The starting design is an antibody Fv that sits against a mostly helical face of phosphoribosyl-ATP pyrophosphatase from Sediminitomix flava.

Target: MMEKNFAFSAQEGFRGAILQNYKTKQLLGIIYIAIDSLEELTLGQDIPVSANEKGKLIKIHHHNSQDSILLEVDSTSESTFEKEVNEKAGFIDYLSEIIADRKKADPSSSYTSSLFAKGINKVAQKVGEEAVEIVIEAKDDNKDLFMGEAADLLYHYLVLLEAKDYKLHEVIEVLEARHK

Starting design: VH: QVQLVQSGAEVKKPGSSVKVSCKASGGFFSIKNISWVRQAPGQGLEWMGWINTNLGKTNYAQKFQGRVIITADESSNTAYMELNSLKSEDTAVYYCAKGPSVIGFGPKPIGGGYIYIWGQGTMVTVSS VL: DIVLTQTPLSLPVSLGDQASISCRSSQSLLHSDGNTYLHWYLQKPGQSPKLLIYKVSNRYSGVPDRFSGSGSGTDFTLKISRVEAEDLGVYFCSQSLQYGPITFGAGTKLELK

Computed backbone of the complex, before any changes:
Amino acid sequence: MMEKNFAFSAQEGFRGAILQNYKTKQLLGIIYIAIDSLEELTLGQDIPVSANEKGKLIKIHHHNSQDSILLEVDSTSESTFEKEVNEKAGFIDYLSEIIADRKKADPSSSYTSSLFAKGINKVAQKVGEEAVEIVIEAKDDNKDLFMGEAADLLYHYLVLLEAKDYKLHEVIEVLEARHK
Amino acid sequence: QVQLVQSGAEVKKPGSSVKVSCKASGGFFSIKNISWVRQAPGQGLEWMGWINTNLGKTNYAQKFQGRVIITADESSNTAYMELNSLKSEDTAVYYCAKGPSVIGFGPKPIGGGYIYIWGQGTMVTVSS
Amino acid sequence: DIVLTQTPLSLPVSLGDQASISCRSSQSLLHSDGNTYLHWYLQKPGQSPKLLIYKVSNRYSGVPDRFSGSGSGTDFTLKISRVEAEDLGVYFCSQSLQYGPITFGAGTKLELK
């Protein structure tokens, strides 16, 4: 039985670019950019994401072999990939970067910045408070209240990691090692 | 279950102040989002202001700006509403009311959430 | 401030009737987060208000399914499919679109004919 091959060979004069949502990290699709246009990409530029949608270019990543490119864009466009490969879990990585920025910021500029200024004991206290609140909501039937407390717990957990100068991937590595 | 238990009824003279307490019980950290709402006899509901202890913020209705002070004591799990320069038109039942936790992490304002727990109310009567 | 206009202000009914209460907002209550921040409360005589419906159509825990909410944008409706004696009291719509101020409708008194 002959297998149908989808070979995305570089068309002469074009290079494939993978589009990624810069917040959710969802893969939005693939576009093909003329090589002449590729060299002129600038941050903040409008990039076509679909037939009717554009996104602002936020970041450019080059492949190690330099035969492809990854473009992070600010876009509201839906992905062209299957739902299973496009879950929004990558938003946690974006949120971790925002929290790191707020650690450096003026304490008056945000709740998170003020929380870092109050110190590790306050941050740890907030994690404990949210953990108790989610346990309380788990005993109730209101999904909206539960999800609010779950989001608060997750957020303060990420703040605690940053307060310790630890990264989320270090926790994931522990879980990964235990899976087997 | 979380309950909000308010201080007892008060009778005040015009020009004085009143401070109503609202103690949350049945939970460990339940004063995170407390509104104060009043109801004059035979009248509707009027929001006075709000405190969010996670945000460290208060917000007051324009009508009460400068006369109302809303505070919280996390160690006693108690919120307070103080209304100054009382007038006869301030005669009302005063409710504390809890909404869901609302912490904004982005640049855009978040929705305020609904109220799902009400205190029993505190009657404040202002008369000479 | 966002003004909420309830109609009617008084709604006489017989037990078993269907009842319908309207709430109109001076501006859209749709938030950029996709939620619509319109809620319904019932205040029975001598009691504190209690939450019935949050975010237009969601029944709070313990609220009978004879209560339903609907609407979008600026126009909202609370319906009671079959009024029971325990449903008598004053119904308030309320909005919480921004993080303050919260506003309320004037109330609708549901009472026996």

All structures and binding changes here are computed, not measured. Residues are numbered sequentially along each chain.

Heavy-chain CDR-H1 lies by the target's E130, V132 and E133, while CDR-H3 reaches its R102, Y111, L145, D152 and Y155. The light chain meets target D140, N142 and D144. Each round makes replacements in the template, the best design so far, and is compared with it.

If heavy-chain G106->S / light-chain S61->I were adopted, would the pair be worth keeping?

Result: No, predicted binding declines. Heavy-chain G106 grazes target R102, and light-chain S61 hydrogen-bonds to target D140. Isoleucine has no hydroxyl for such a bond, but the variant cannot be placed reliably, and either replacement could be responsible.

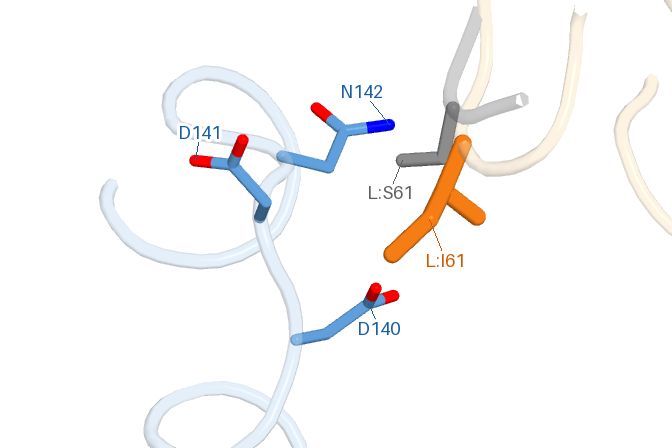
Light-chain S61->I near target D140, D141 and N142, with the old side chain gray, the new one orange and target residues blue. Here and below, any dashes link polar atoms that lie close in one sampled model; the description keeps to bonds found in a majority of the models.

What does heavy-chain I103->Q / light-chain K55->N / light-chain S61->G do to affinity?

Result: It lowers predicted affinity sharply. In the template, heavy-chain I103 rests against target Y111 and D152, while light-chain K55 forms a salt bridge with target D144. The new pose is uncertain. Losing that positive charge and the serine hydroxyl plausibly loosens the hold on an acidic patch.

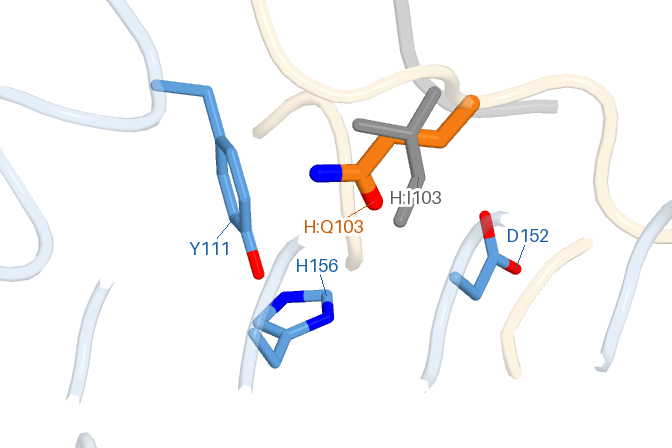
Heavy-chain I103->Q, laid onto the template's pose, with target Y111, D152 and H156.

What does heavy-chain F105->V do to the strength of the complex?

Result: Nothing notable is predicted, so the template stays. Valine keeps the contact with target Y155 and the backbone hydrogen bond to target R102, which needs no particular side chain. It also touches target L95, while heavy-chain Y114 loses its bond to target N142. The aromatic ring appears dispensable.

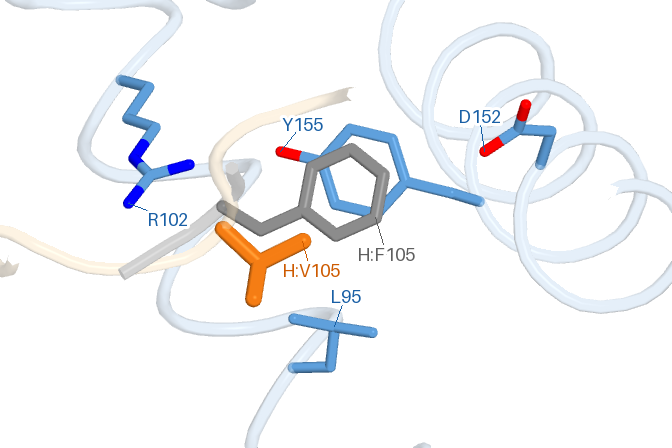
Heavy-chain F105->V among target L95, R102, D152 and Y155.

Would heavy-chain G27->D / I103->N be worth keeping for binding purposes?

Result: Not especially; computed binding barely changes. Heavy-chain position 27 makes no lasting contact either way. N103 trades packing for a hydrogen bond to target D152, which also gains a salt bridge from heavy-chain K32. These polar gains may offset the lost contact with target Y111.

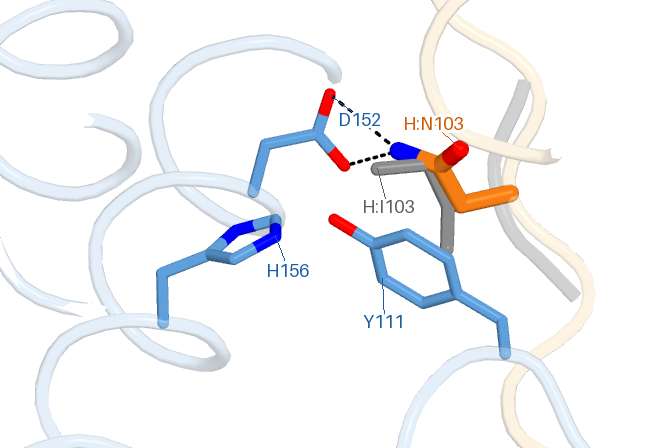
Heavy-chain I103->N beside target Y111, D152 and H156.

How does heavy-chain F28->T / F29->K / F105->V affect affinity?

Result: It leaves predicted affinity about the same. Heavy-chain F28 leans on target V132, which threonine only brushes. K29 lies against target E133 as phenylalanine does, and V105 again meets target L95, R102 and Y155. None of the three rings seems essential, though gains and losses could cancel.

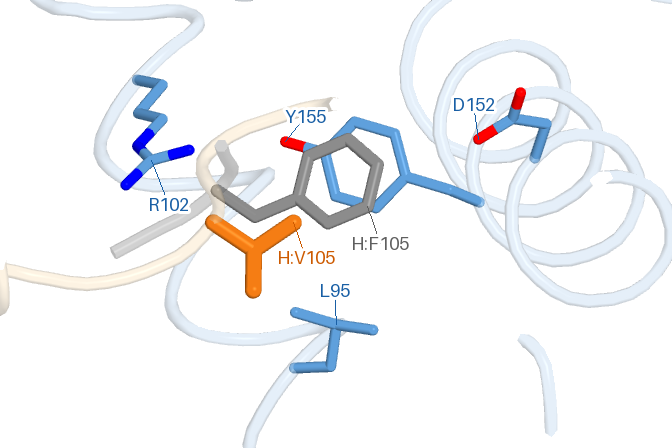
Heavy-chain F105->V with target L95, R102, D152 and Y155.

What does light-chain Y54->H / S61->R do to the strength of the complex?

Result: It weakens the modelled complex. Light-chain Y54, a framework residue, hydrogen-bonds to target N142 and rests against it and D144. Histidine may be too short to do the same, or arginine too bulky to replace serine beside target D140. Without a dependable pose, both remain guesses.

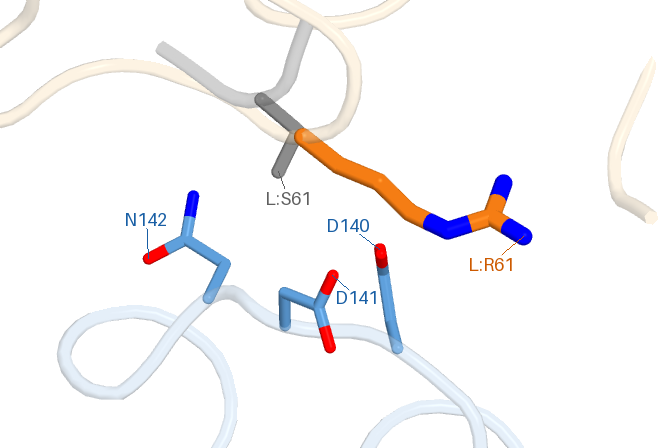
Light-chain S61->R near target D140, D141 and N142.

If heavy-chain I103->K were adopted, would it be worth keeping?

Result: No, predicted binding falls, and no clear pose emerges. Lysine might seem suited to nearby target D152, but isoleucine also touches the ring of target Y111. Partly burying a charge there may cost more than any ion pair returns.

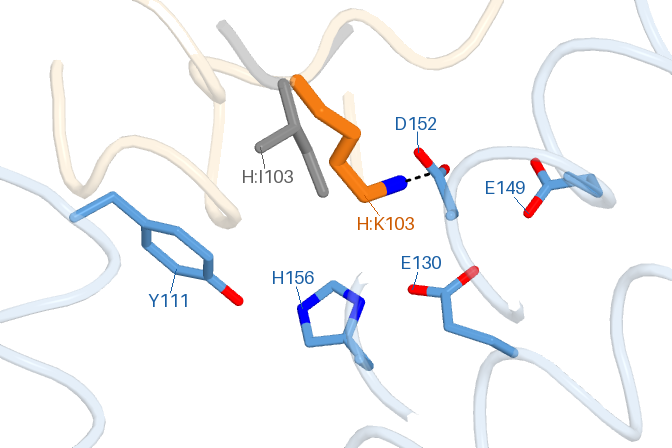
Heavy-chain I103->K amid target Y111, E130, E149, D152 and H156.

What does heavy-chain Y114->F do to affinity for the target?

Result: It lowers computed affinity. The tyrosine lies against target D144 and L145 and hydrogen-bonds to N142 and D144. Only its hydroxyl is removed, so those bonds are the likely loss, although the new pose is unsettled. The D144 bond may matter more, since the N142 bond disappears harmlessly in round 3.

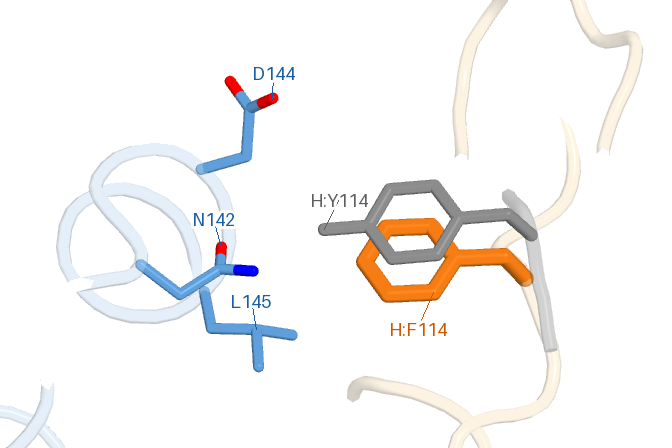
Heavy-chain Y114->F beside target N142, D144 and L145.

How does heavy-chain K32->L / light-chain K55->T change the strength of the complex?

Result: It greatly weakens the predicted complex, leaving no trustworthy pose. Heavy-chain K32 forms salt bridges with target E130 and E149, as light-chain K55 does with target D144. Neutral side chains cannot do this, which probably explains the drop, though each lysine's share is unknown.

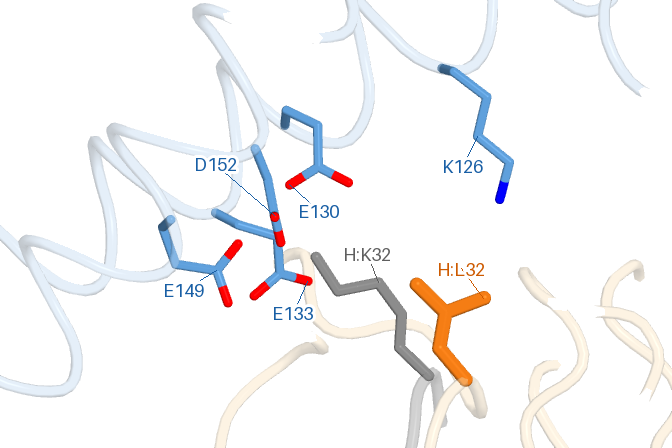
Heavy-chain K32->L, overlaid on the template's pose, with target K126, E130, E133, E149 and D152.

Would heavy-chain K32->R / F105->V / Y116->E be worth adopting?

Result: No, binding is expected to decline, and the variant's placement is unclear. Valine is tolerated alone, so suspicion falls on the others. Arginine keeps the charge but alters its geometry, while glutamate replaces a ring resting on target L145 with a negative charge near an acidic surface.

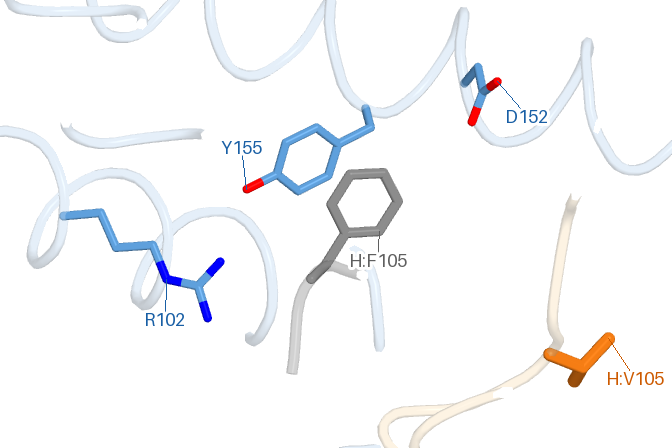
Heavy-chain F105->V, set onto the template's pose, with target R102, D152 and Y155.

What does heavy-chain F105->I / G106->T / Y114->F do to affinity?

Result: It lowers predicted affinity steeply. Y114->F is already costly alone, and the larger drop suggests a further penalty. Two adjacent beta-branched residues might strain the loop near target R102, but there is no reliable pose to confirm this.

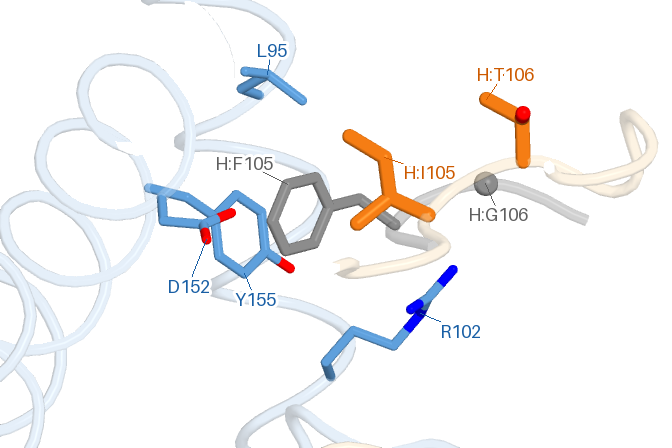
Heavy-chain F105->I / G106->T near target L95, R102, D152 and Y155.

What does heavy-chain G27->A / F29->Y / G104->P do to the strength of the complex?

Result: It strengthens the modelled complex, and all three replacements enter the template. The ring at heavy-chain position 29 shifts its contact from target E133 to I136. Neither A27 nor P104 touches the target steadily, though replacing glycines may stiffen the loops. Heavy-chain E74 no longer sits near the like charge of target E129, and heavy-chain Y114 loses its bond to target N142. No single replacement can take the credit.

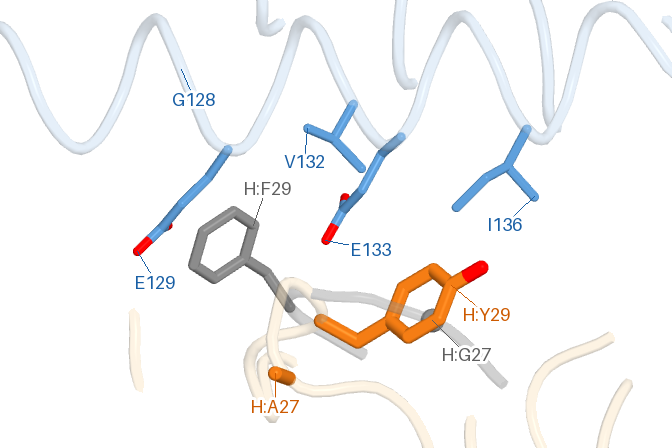
Heavy-chain G27->A / F29->Y along target G128, E129, V132, E133 and I136.

If heavy-chain F105->L were adopted, would it be worth keeping?

Result: Not especially; predicted binding hardly moves, and phenylalanine stays. Leucine preserves both the backbone bond to target R102 and the contact with target Y155. As with valine, a smaller hydrophobic side chain seems sufficient.

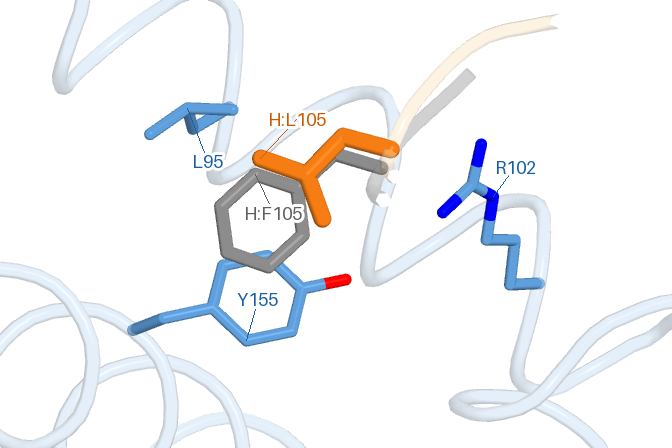
Heavy-chain F105->L beside target L95, R102 and Y155.

How does heavy-chain S30->K / I103->Y affect affinity for the target?

Result: It raises predicted affinity, and both are carried forward. Serine only skims target E129, whereas lysine lies against it and forms a salt bridge. Isoleucine touches just target Y111 in this template; tyrosine also reaches K126, E130, D152 and H156, hydrogen-bonding to E130. Heavy-chain K32 exchanges its bridge to target E149 for one to E129, and heavy-chain P104 meets target Y111. Charge pairing and a better-filled pocket may both contribute.

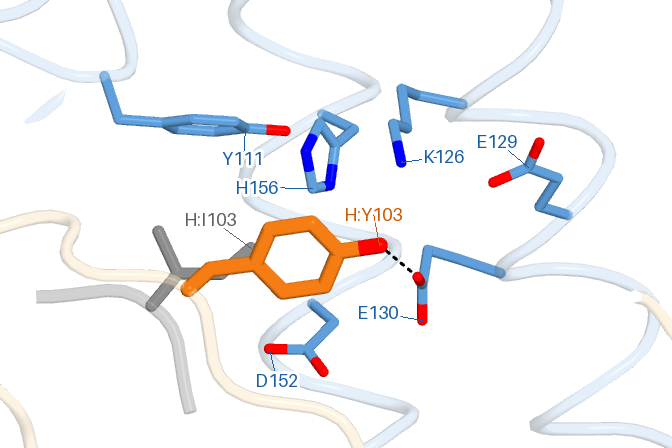
Heavy-chain I103->Y among target Y111, K126, E129, E130, D152 and H156.

What does heavy-chain Y29->M / heavy-chain N54->T / light-chain K55->D do to the strength of the complex?

Result: It weakens the predicted complex severely, and the pose shifts. Methionine keeps target I136 but loses E133, threonine gives up the hydrogen bond to target K126, and aspartate loses the salt bridge to target D144. Hydrogen bonds from heavy-chain Y114 to target D144 and light-chain Y54 to target N142 also vanish. Repulsion between the aspartates may unsettle this whole patch, though that replacement is not tested alone.

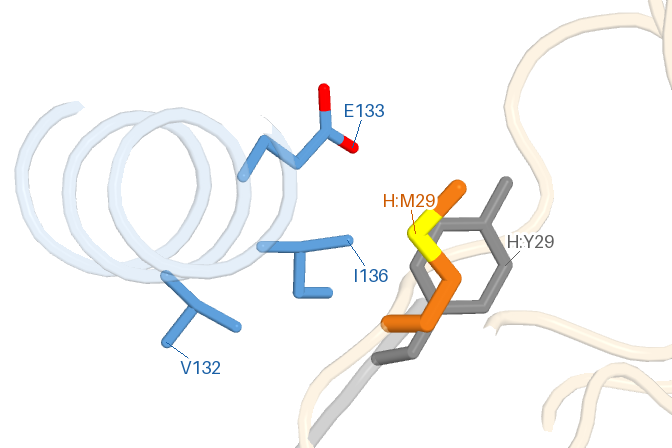
Heavy-chain Y29->M near target V132, E133 and I136.

Would heavy-chain G106->F be worth keeping for binding purposes?

Result: Yes, computed binding improves, and it joins the template. Glycine makes only glancing contact with target R102, while phenylalanine settles against target L95. Covering that nonpolar side chain is the likely source of the gain.

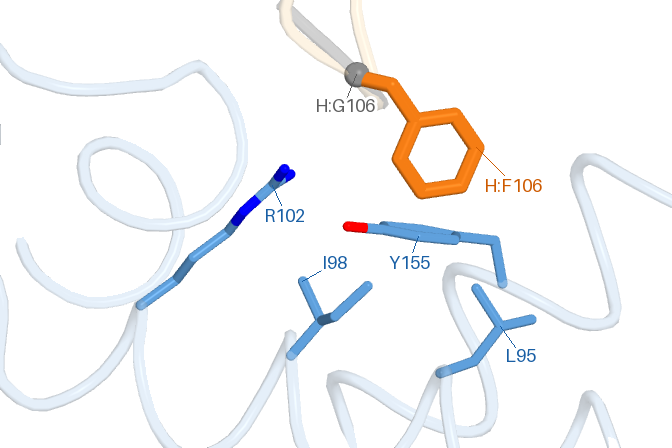
Heavy-chain G106->F with target L95, I98, R102 and Y155.

What does heavy-chain Y103->M do to affinity?

Result: It lowers predicted affinity, so tyrosine stays. Methionine still touches target Y111 and D152 but loses H156 and the hydrogen bond to E130. The salt bridge from heavy-chain K30 to target E129 goes too, suggesting that tyrosine both fills its pocket and steadies neighbouring contacts.

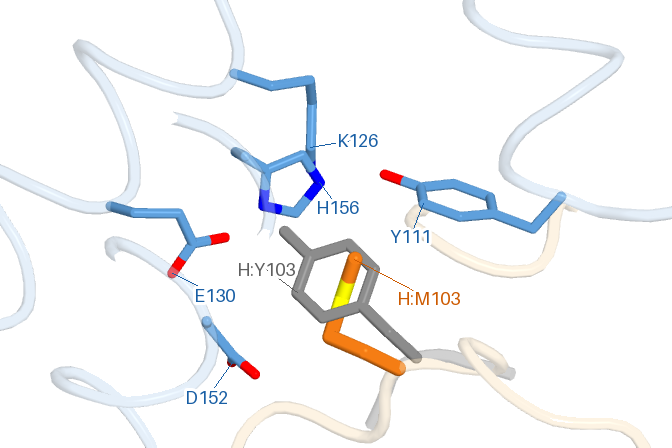
Heavy-chain Y103->M amid target Y111, K126, E130, D152 and H156.

The best design is the template from round 16, carrying heavy-chain G27->A / F29->Y / S30->K / I103->Y / G104->P / G106->F. It is predicted to bind far better than the start, with moderate confidence in the modelled interface.

Final design: VH: QVQLVQSGAEVKKPGSSVKVSCKASGAFYKIKNISWVRQAPGQGLEWMGWINTNLGKTNYAQKFQGRVIITADESSNTAYMELNSLKSEDTAVYYCAKGPSVYPFFPKPIGGGYIYIWGQGTMVTVSS VL: DIVLTQTPLSLPVSLGDQASISCRSSQSLLHSDGNTYLHWYLQKPGQSPKLLIYKVSNRYSGVPDRFSGSGSGTDFTLKISRVEAEDLGVYFCSQSLQYGPITFGAGTKLELK

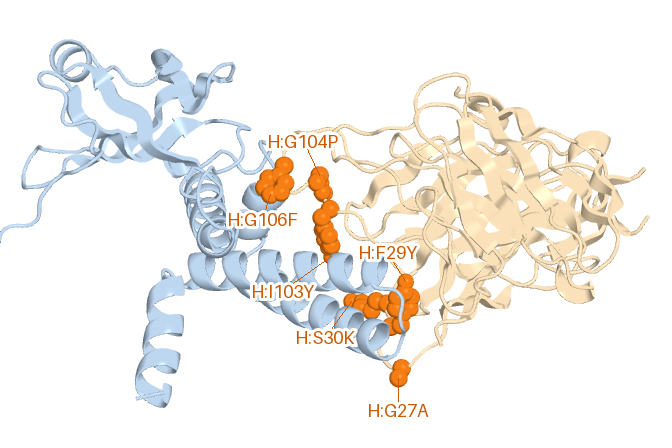
The whole final complex, with the target pale blue, the binder pale orange and side chains that differ from the start as orange spheres.

The predictions favor well-placed positive charges against this acidic target: heavy-chain K30 at target E129, heavy-chain K32 at target E129, E130 and E133, and light-chain K55 at target D144. In CDR-H3 they favor tyrosine at 103, combining broad packing with a hydrogen bond to target E130, and phenylalanine at 106 against target L95. Heavy-chain position 105 accepts phenylalanine, leucine or valine, each keeping the backbone bond to target R102. Heavy-chain A27, Y29 and P104 are supported only as a group.

Around target D140 to D144, the predictions favor keeping the hydroxyls of heavy-chain Y114 and, less directly, light-chain Y54 and S61. They argue against lysine or methionine at heavy-chain position 103 and, from combined replacements, against removing the positive charge of heavy-chain K32 or light-chain K55.